Researcher: The target is the PPC domain-containing DNA-binding protein from Galactobacillus timonensis.

Target sequence: MIYRTMGDTVVVRLQPGEEILDSIKAIAAKEHITAGYINGLGASDDFDVCVYDLKEKKYFPVHVGVQSEITSLFGIVSTKDGSPFLHVHMQAMTRDGTAAGGHLQRCVINATAEIVIHVLPGEIGRMVDPATGLTVVDL

Starting minibinder: VLRTLSEDQLARVLQRLADEGRLDDIRVIAVSLAVKSNASSAEYREARDAASRAPEDVEKAAEVFYKLFERLSPDEQQVIINILNDAIQ

Predicted starting complex, target first:
């Protein structure tokens, strides 16, 4: 990946074969980003998302293996147990106009991705909310 | 009803799910572990692949899943234990 800092933002370009979450975690670790938000776009033919079921407190996976345009990539950069923790949702469109999206687990770029990390001062931690079973921001 | 979880207990739950043809439930466990453990892409792929192969090698799936489980806090571990208990009810 290629990135540069511009004030309190980091502009990132991912190359073919790079995975979104691992790349952003690596940048956050290297640049000591402990609070922030991201948005971006790109293209992939290999991604996994999931949807949380609140009653069963389980994540149900969805895999997409066809060329897709990433039309929404949005998330929070935080920390958990001393390391970067990303909570990212993604939506993508296939050639036939079908949408697929959810809680991002893995997305391998096969063309490009262009991502901006907006750095916030301080640190945002994570905690388990016993009511939902989710790992939420600790404010 | 499980109150704590050992790797052997996990293998027995996964074996029961595999024997009942419930591969989707095994995949749900893998994804839930990956999300809560902040798994890397490689770790997620290993868990996903182990889940898909669990009917052929339940011990490998249990080993892979338990490594992610061990990284969880006690509160997060309880969420996974609840998922397992619901799966065997």
């Amino acid at each position: 990946m290629i990135y540069r800092t511009m004030g309190d933002t980091v502009v990132v370009r991912l190359q073919p074969g790079e995975e979104i979450l691992d790349s952003i975690k690596a940048i956050a670790a290297k640049e000591h980003i402990t609070a922030g938000y991201i948005n971006g776009l790109g293209a992939s033919d290999d991604f996994d998302v999931c949807v949380y079921d609140l009653k069963e407190k389980k994540y149900f996976p969805v895999h997409v293996g066809v060329q897709s345009e990433i039309t929404s990539l949005f998330g929070i950069v935080s920390t958990k147990d001393g390391s970067p923790f990303l909570h990212v949702h993604m939506q993508a469109m296939t050639r036939d106009g079908t949408a697929a999206g959810g809680h991002l687990q893995r997305c391998v770029i096969n063309a490009t991705a262009e991502i901006v990390i907006h750095v916030l001062p301080g640190e945002i931690g994570r905690m388990v909310d016993p009511a939902t079973g989710l790992t939420v921001v600790d404010l | 009803v499980l109150r704590t979880l050992s790797e052997d207990q996990l293998a027995r739950v996964l074996q029961r799910l595999a024997d009942e043809g419930r591969l989707d439930d095994i995949r749900v466990i893998a994804v839930s572990l990956a999300v809560k453990s902040n798994a890397s892409s490689a770790e997620y792929r290993e868990a996903r692949d182990a889940a898909s192969r669990a009917p052929e090698d339940v011990e490998k799936a249990a080993e892979v899943f338990y490594k992610l489980f061990e990284r969880l806090s006690p509160d997060e571990q309880q969420v996974i234990i609840n998922i397992l208990n619901d799966a065997i009810q």

Modeller: All structures and outcomes here are computed predictions, untested by experiment.

Researcher: The binder's Ser41 touches target Glu19 and hydrogen-bonds to Arg106 and, through its backbone, Asp22. What does Ser41Tyr do to binding?

Modeller: It weakens predicted binding. Tyrosine reaches target Val108 but loses the hydrogen bond to Arg106. The ring may be too bulky here.

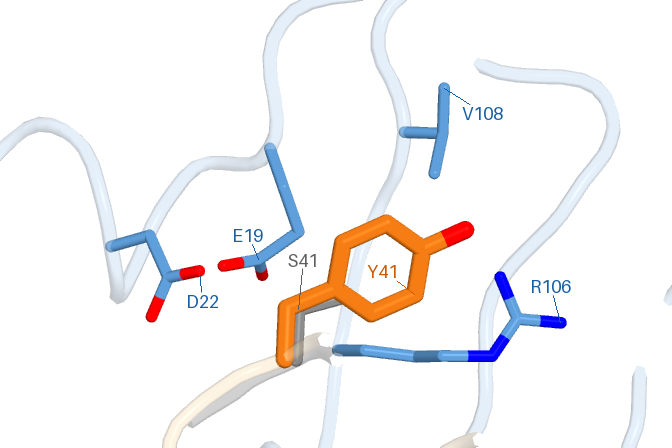
Ser41Tyr, with the old side chain gray, the new one orange, and target Glu19, Asp22, Arg106 and Val108 blue. The close-ups each come from a single predicted structure, whose polar contacts are dashed; a bond that most other predictions lack is treated as absent in the text.

Researcher: Binder Val35 rests against target Tyr59 and His103, and binder Tyr44 against Asp48, Gln105 and Arg106. What happens with Val35Lys + Tyr44Trp?

Modeller: Predicted binding gets far weaker. The binder cannot be placed reliably, so no contacts explain it. A buried charge or an oversized ring could be responsible.

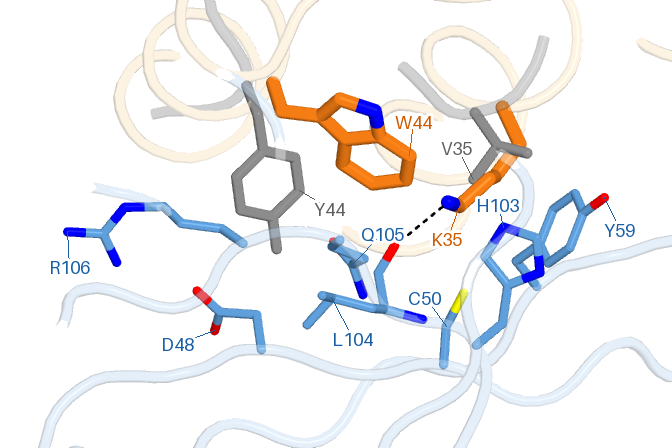
Val35Lys + Tyr44Trp beside target Asp48, Tyr59, His103, Gln105 and Arg106.

Researcher: Binder Glu76 forms a salt bridge with target Lys80 and touches Val128. Should I prioritize Val35Ala + Glu76Asp, which also shortens that valine?

Modeller: No particular reason; predicted binding is about the same. Target His103 and Val128 lose these partners, but alanine still meets Tyr59 and aspartate keeps the salt bridge, which may suffice.

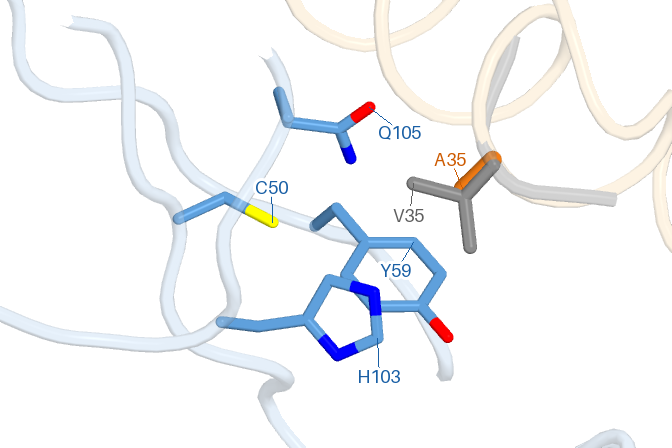
Val35Ala beside target Tyr59 and His103.

Researcher: Binder Lys36 hydrogen-bonds to target Lys80 and the Gly133 backbone. Is Lys36His + Ser41Thr, also changing the serine by target Arg106, an improvement?

Modeller: No, modelled binding is neither better nor worse. Hydrogen bonds to target Gly133 and Arg106 go, as do backbone bonds to Lys25. Threonine adds bonds to Glu19 and Asp22, perhaps compensating.

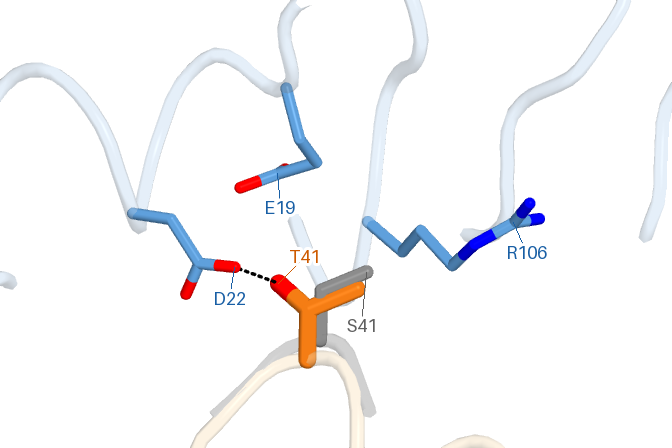
Ser41Thr beside target Glu19, Asp22 and Arg106.

Researcher: Ala18, in the binder's first helix, has no steady target contact. What does Ala18Val do?

Modeller: Nothing notable; predicted binding holds steady. Valine makes no lasting contact either.

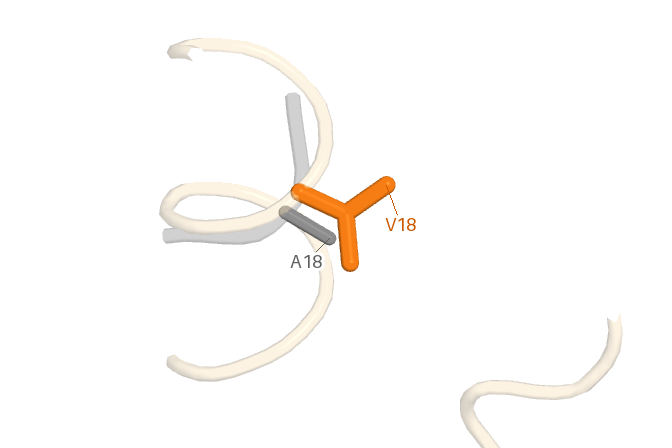
Ala18Val, with no target residue close enough to draw.

Researcher: Back at binder Ser41, next to target Glu19, Asp22 and Arg106, what happens with Ser41Arg?

Modeller: Computed binding gets weaker. Arginine gains a salt bridge with target Asp22 and a bond to the Gln105 backbone, but loses Arg106, while binder Lys36 trades its partners for target Lys57. Accommodating a long side chain may shift the binder.

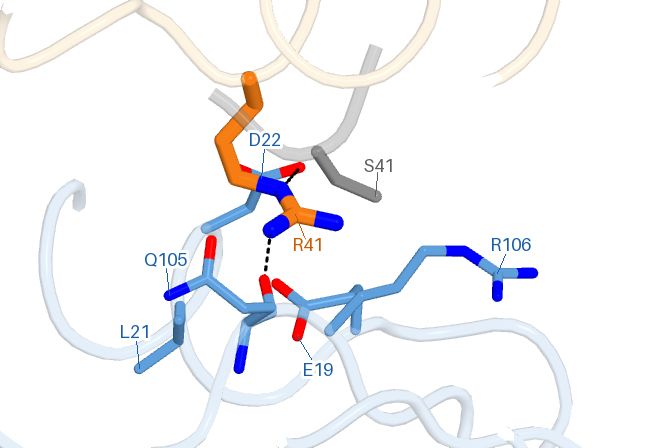
Ser41Arg beside target Glu19, Asp22, Gln105 and Arg106.

Researcher: Val31, in the binder's second helix, sits against target Cys50, Pro61 and Gln105. Should I prioritize Val31Glu?

Modeller: Yes; predicted binding rises, making this the best design so far. Glutamate keeps those contacts, adds target Tyr59 and hydrogen-bonds to Gln105. Its slender stem probably preserves the packing while its tip finds a polar partner.

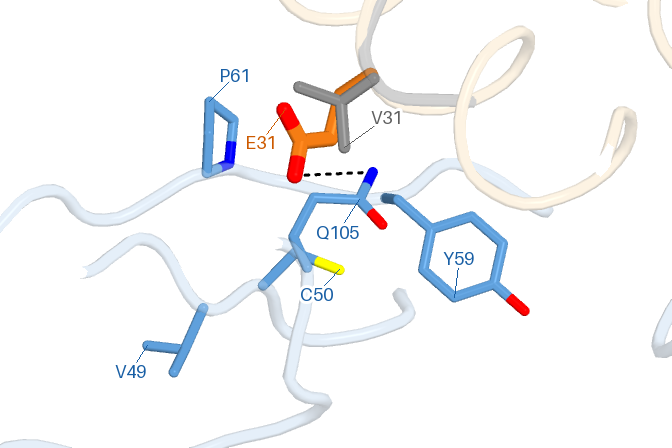
Val31Glu beside target Cys50, Tyr59, Pro61 and Gln105.

Researcher: Glu31Tyr + Ile83Asp replaces that glutamate and a binder isoleucine touching target Lys58. Is this mutant an improvement?

Modeller: No, a large predicted regression. Tyrosine retains only target Pro61, while aspartate still touches Lys58. A poorly fitting ring is plausible, though either replacement could contribute.

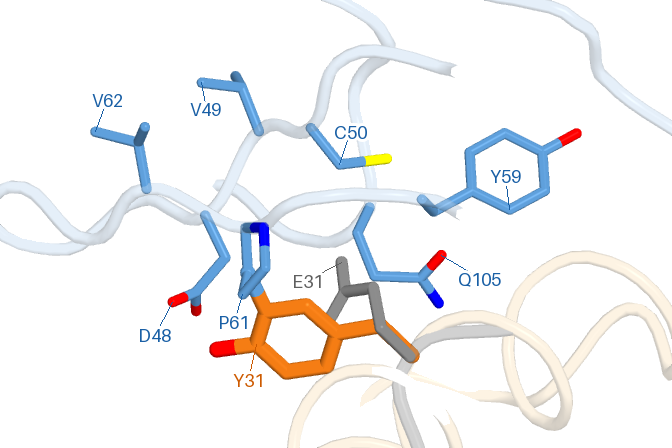
Glu31Tyr beside target Cys50, Tyr59, Pro61 and Gln105.

Researcher: Binder Arg27 now leans on target Pro61. What does Arg27Phe do to binding?

Modeller: It is expected to hold steady. Phenylalanine only grazes Pro61, and binder Arg48 loses its salt bridge with target Asp48 but also escapes the like-charged Arg106. Those effects may offset each other.

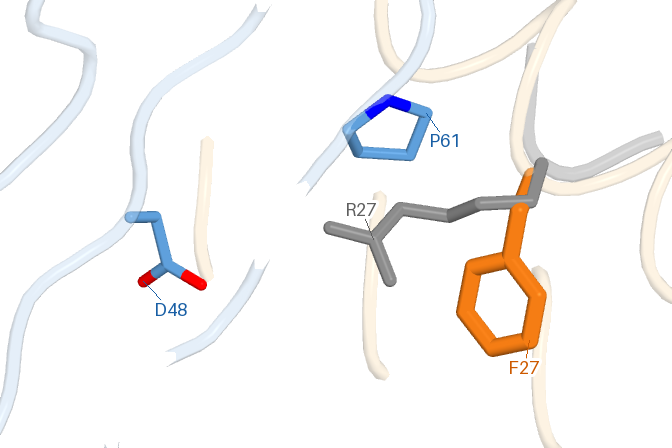
Arg27Phe beside target Asp48 and Pro61.

Researcher: Binder Ser32 hydrogen-bonds to the backbone of target Tyr59. What happens if we go with Ser32Asn?

Modeller: Predicted binding improves, so Asn32 joins Glu31 in the best design so far. Asparagine keeps the bond and nestles against target Lys58 and Tyr59. That fit apparently outweighs the contacts binder Glu31 and Val35 lose with Tyr59 and His103, respectively.

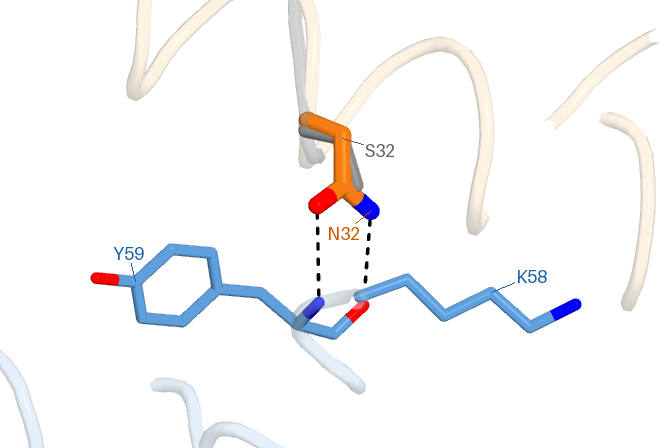
Ser32Asn beside target Lys58 and Tyr59.

Researcher: In this binder Arg27 has no steady contact, while Glu31 meets target Cys50, Pro61 and Gln105. Should I prioritize Arg27Lys + Glu31Trp?

Modeller: No; predicted binding falls sharply. Lysine finds no partner, and tryptophan touches target Asp48, Cys50 and Pro61 but loses Gln105. This again suggests a poor site for large rings, without isolating the cause.

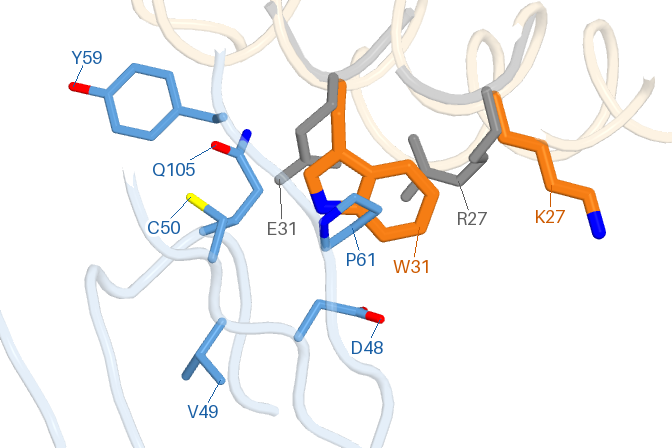
Arg27Lys + Glu31Trp beside target Asp48, Cys50, Pro61 and Gln105.

Researcher: Tyr44, in the binder's third helix, spans target Asp48, Gln105 and Arg106. Is Tyr44His an improvement?

Modeller: No, a regression in modelled binding. Both histidine and binder Arg45 lose their packing against target Arg106. The smaller ring probably covers too little of this patch.

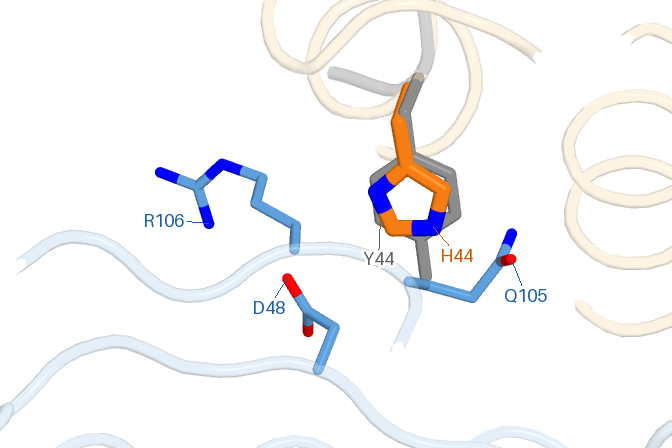
Tyr44His beside target Asp48, Gln105 and Arg106.

Researcher: Binder Glu31 bonds to target Gln105, and binder Arg48 pairs with target Asp48. What does Glu31Val + Arg48Gln do?

Modeller: Nothing notable to predicted binding. Valine touches target Cys50, Tyr59 and Pro61, and glutamine just brushes Pro61. Both polar links vanish, so the contacts don't explain the tie.

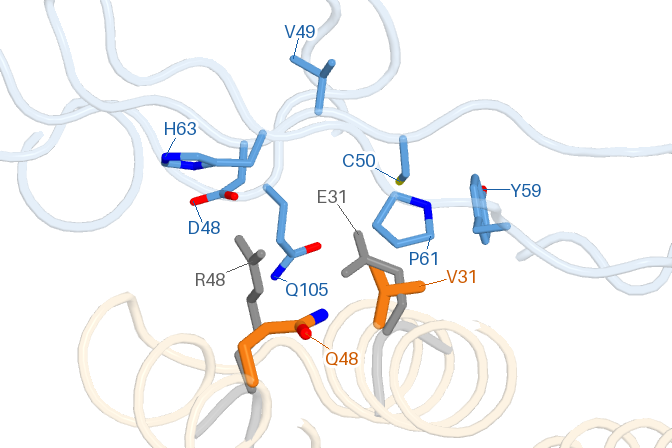
Glu31Val + Arg48Gln beside target Asp48, Cys50, Tyr59, Pro61 and Gln105.

Researcher: Binder Val35 now contacts target Tyr59 and Gln105, and binder Asp75 contacts Val128. What happens with Val35Ala + Asp75Asn?

Modeller: Computed binding is roughly unchanged. Alanine keeps target Tyr59, asparagine lets go of Val128, and binder Glu31 gains a backbone bond to Gln105. The lost contacts seem dispensable.

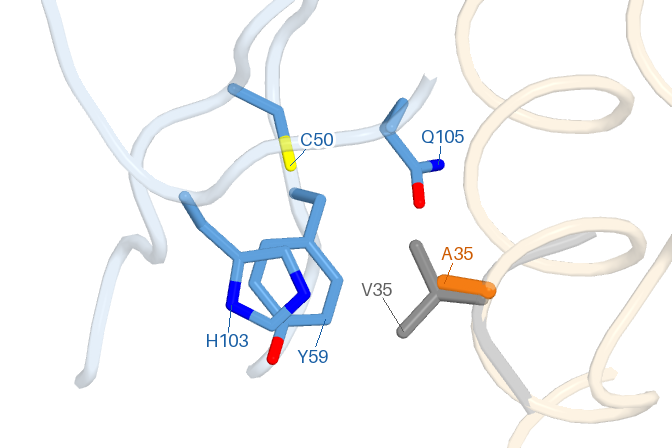
Val35Ala beside target Tyr59 and Gln105.

Researcher: Binder Ser6, in a loop, has no steady contact, while binder Arg45 lies against the similarly positive target Arg106. Should I prioritize Ser6Thr + Arg45Met?

Modeller: Yes; predicted binding rises, and both replacements carry forward. Threonine has no steady contact, and methionine keeps the packing against Arg106 without the charge. Relief of repulsion is the likely reason, although neither replacement appears alone.

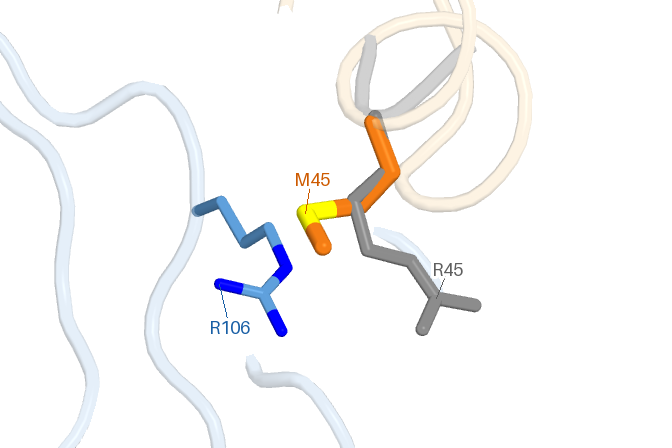
Arg45Met beside target Arg106.

Researcher: Binder Glu31 and Ser41 hydrogen-bond to target Gln105 and Arg106, respectively. Does Glu31Val + Ser41Asn improve on the best design so far?

Modeller: No, predicted binding is neither better nor worse. Asparagine preserves serine's contacts. Valine trades target Gln105 for Tyr59, and binder Tyr44 gains a bond to Asp48, possibly compensating.

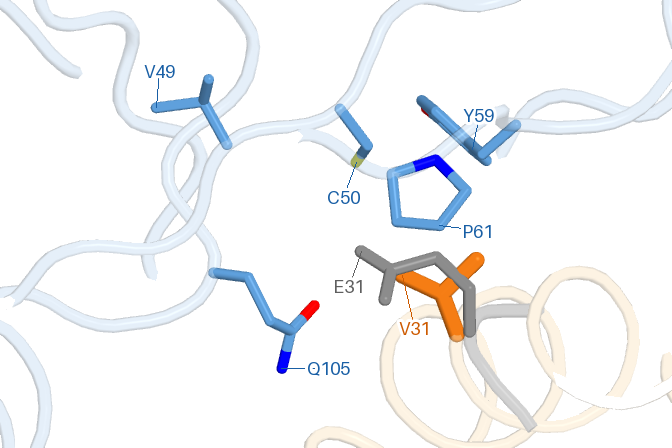
Glu31Val beside target Cys50, Tyr59, Pro61 and Gln105.

Researcher: Binder Lys36 bonds to the backbone of target Gly133, which binder Val79 scarcely reaches. What does Lys36Gln + Val79Leu do?

Modeller: Modelled binding holds steady. Glutamine loses that bond but its backbone bonds to target Lys80, while the longer leucine settles against Gly133. It looks like an even exchange.

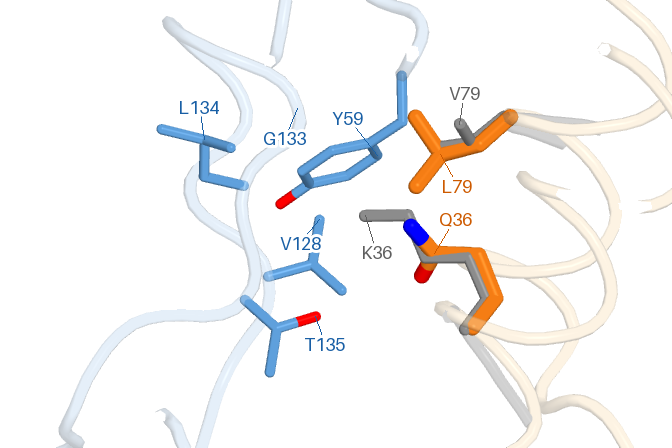
Lys36Gln + Val79Leu beside target Val128, Gly133 and Leu134.

Researcher: With Met45 beside it, binder Tyr44 still covers target Asp48, Gln105 and Arg106. What happens with Tyr44His now?

Modeller: Predicted binding gets weaker. Histidine keeps only target Asp48, again suggesting that tyrosine's reach matters.

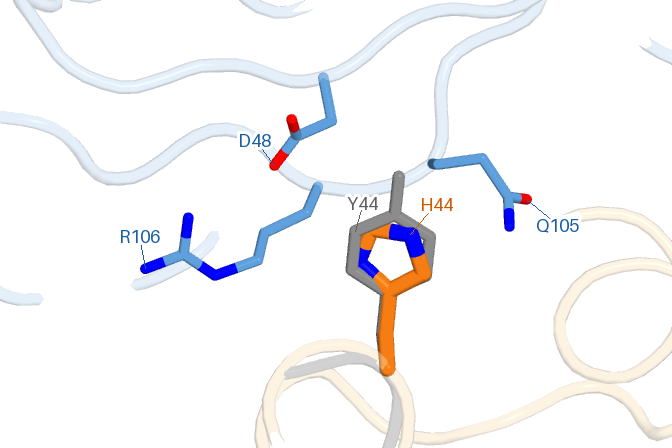
Tyr44His beside target Asp48, Gln105 and Arg106.

Researcher: Which design is best overall?

Modeller: The mutant carrying Ser6Thr + Val31Glu + Ser32Asn + Arg45Met. Its interface is confidently modelled, and it is predicted to bind far better than the start.

Its sequence: VLRTLTEDQLARVLQRLADEGRLDDIRVIAENLAVKSNASSAEYMEARDAASRAPEDVEKAAEVFYKLFERLSPDEQQVIINILNDAIQ

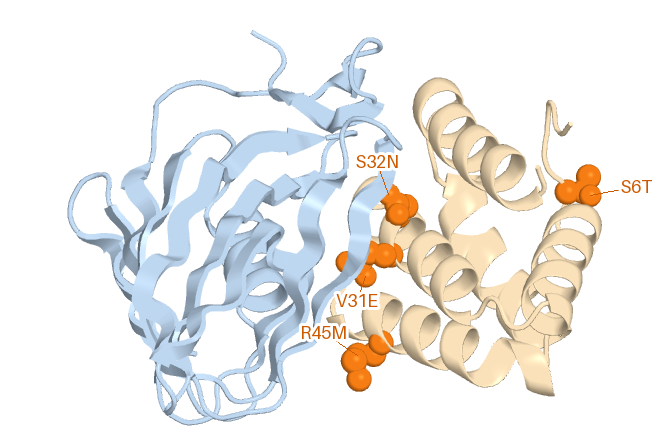
The final complex, with the target pale blue, the binder pale orange and side chains that differ from the start as orange spheres.

Researcher: What does this target want from a binder?

Modeller: The predictions favor an interface carried mainly by the binder's second and third helices, with Asn38 between them bonding to target Lys25 and Pro84.

On the second helix, they favor polar side chains that both pack and hydrogen-bond: Asn32 against target Lys58 and Tyr59, and Glu31 against Cys50, Pro61 and Gln105, although valine at 31 ties when paired with certain other replacements. Position 35 suits a small nonpolar residue, valine or alanine, against target Tyr59.

On the third helix, they favor a compact polar residue at 41, tyrosine at 44 and, probably, an uncharged side chain such as methionine at 45, facing target Arg106. Binder positions 27, 36, 48, 75, 76 and 79 each tolerate some change.

They argue against tyrosine or arginine at 41 and histidine at 44. Large rings at 31, lysine at 35, tryptophan at 44 and aspartate at 83 are also best avoided, though that evidence comes only from paired replacements.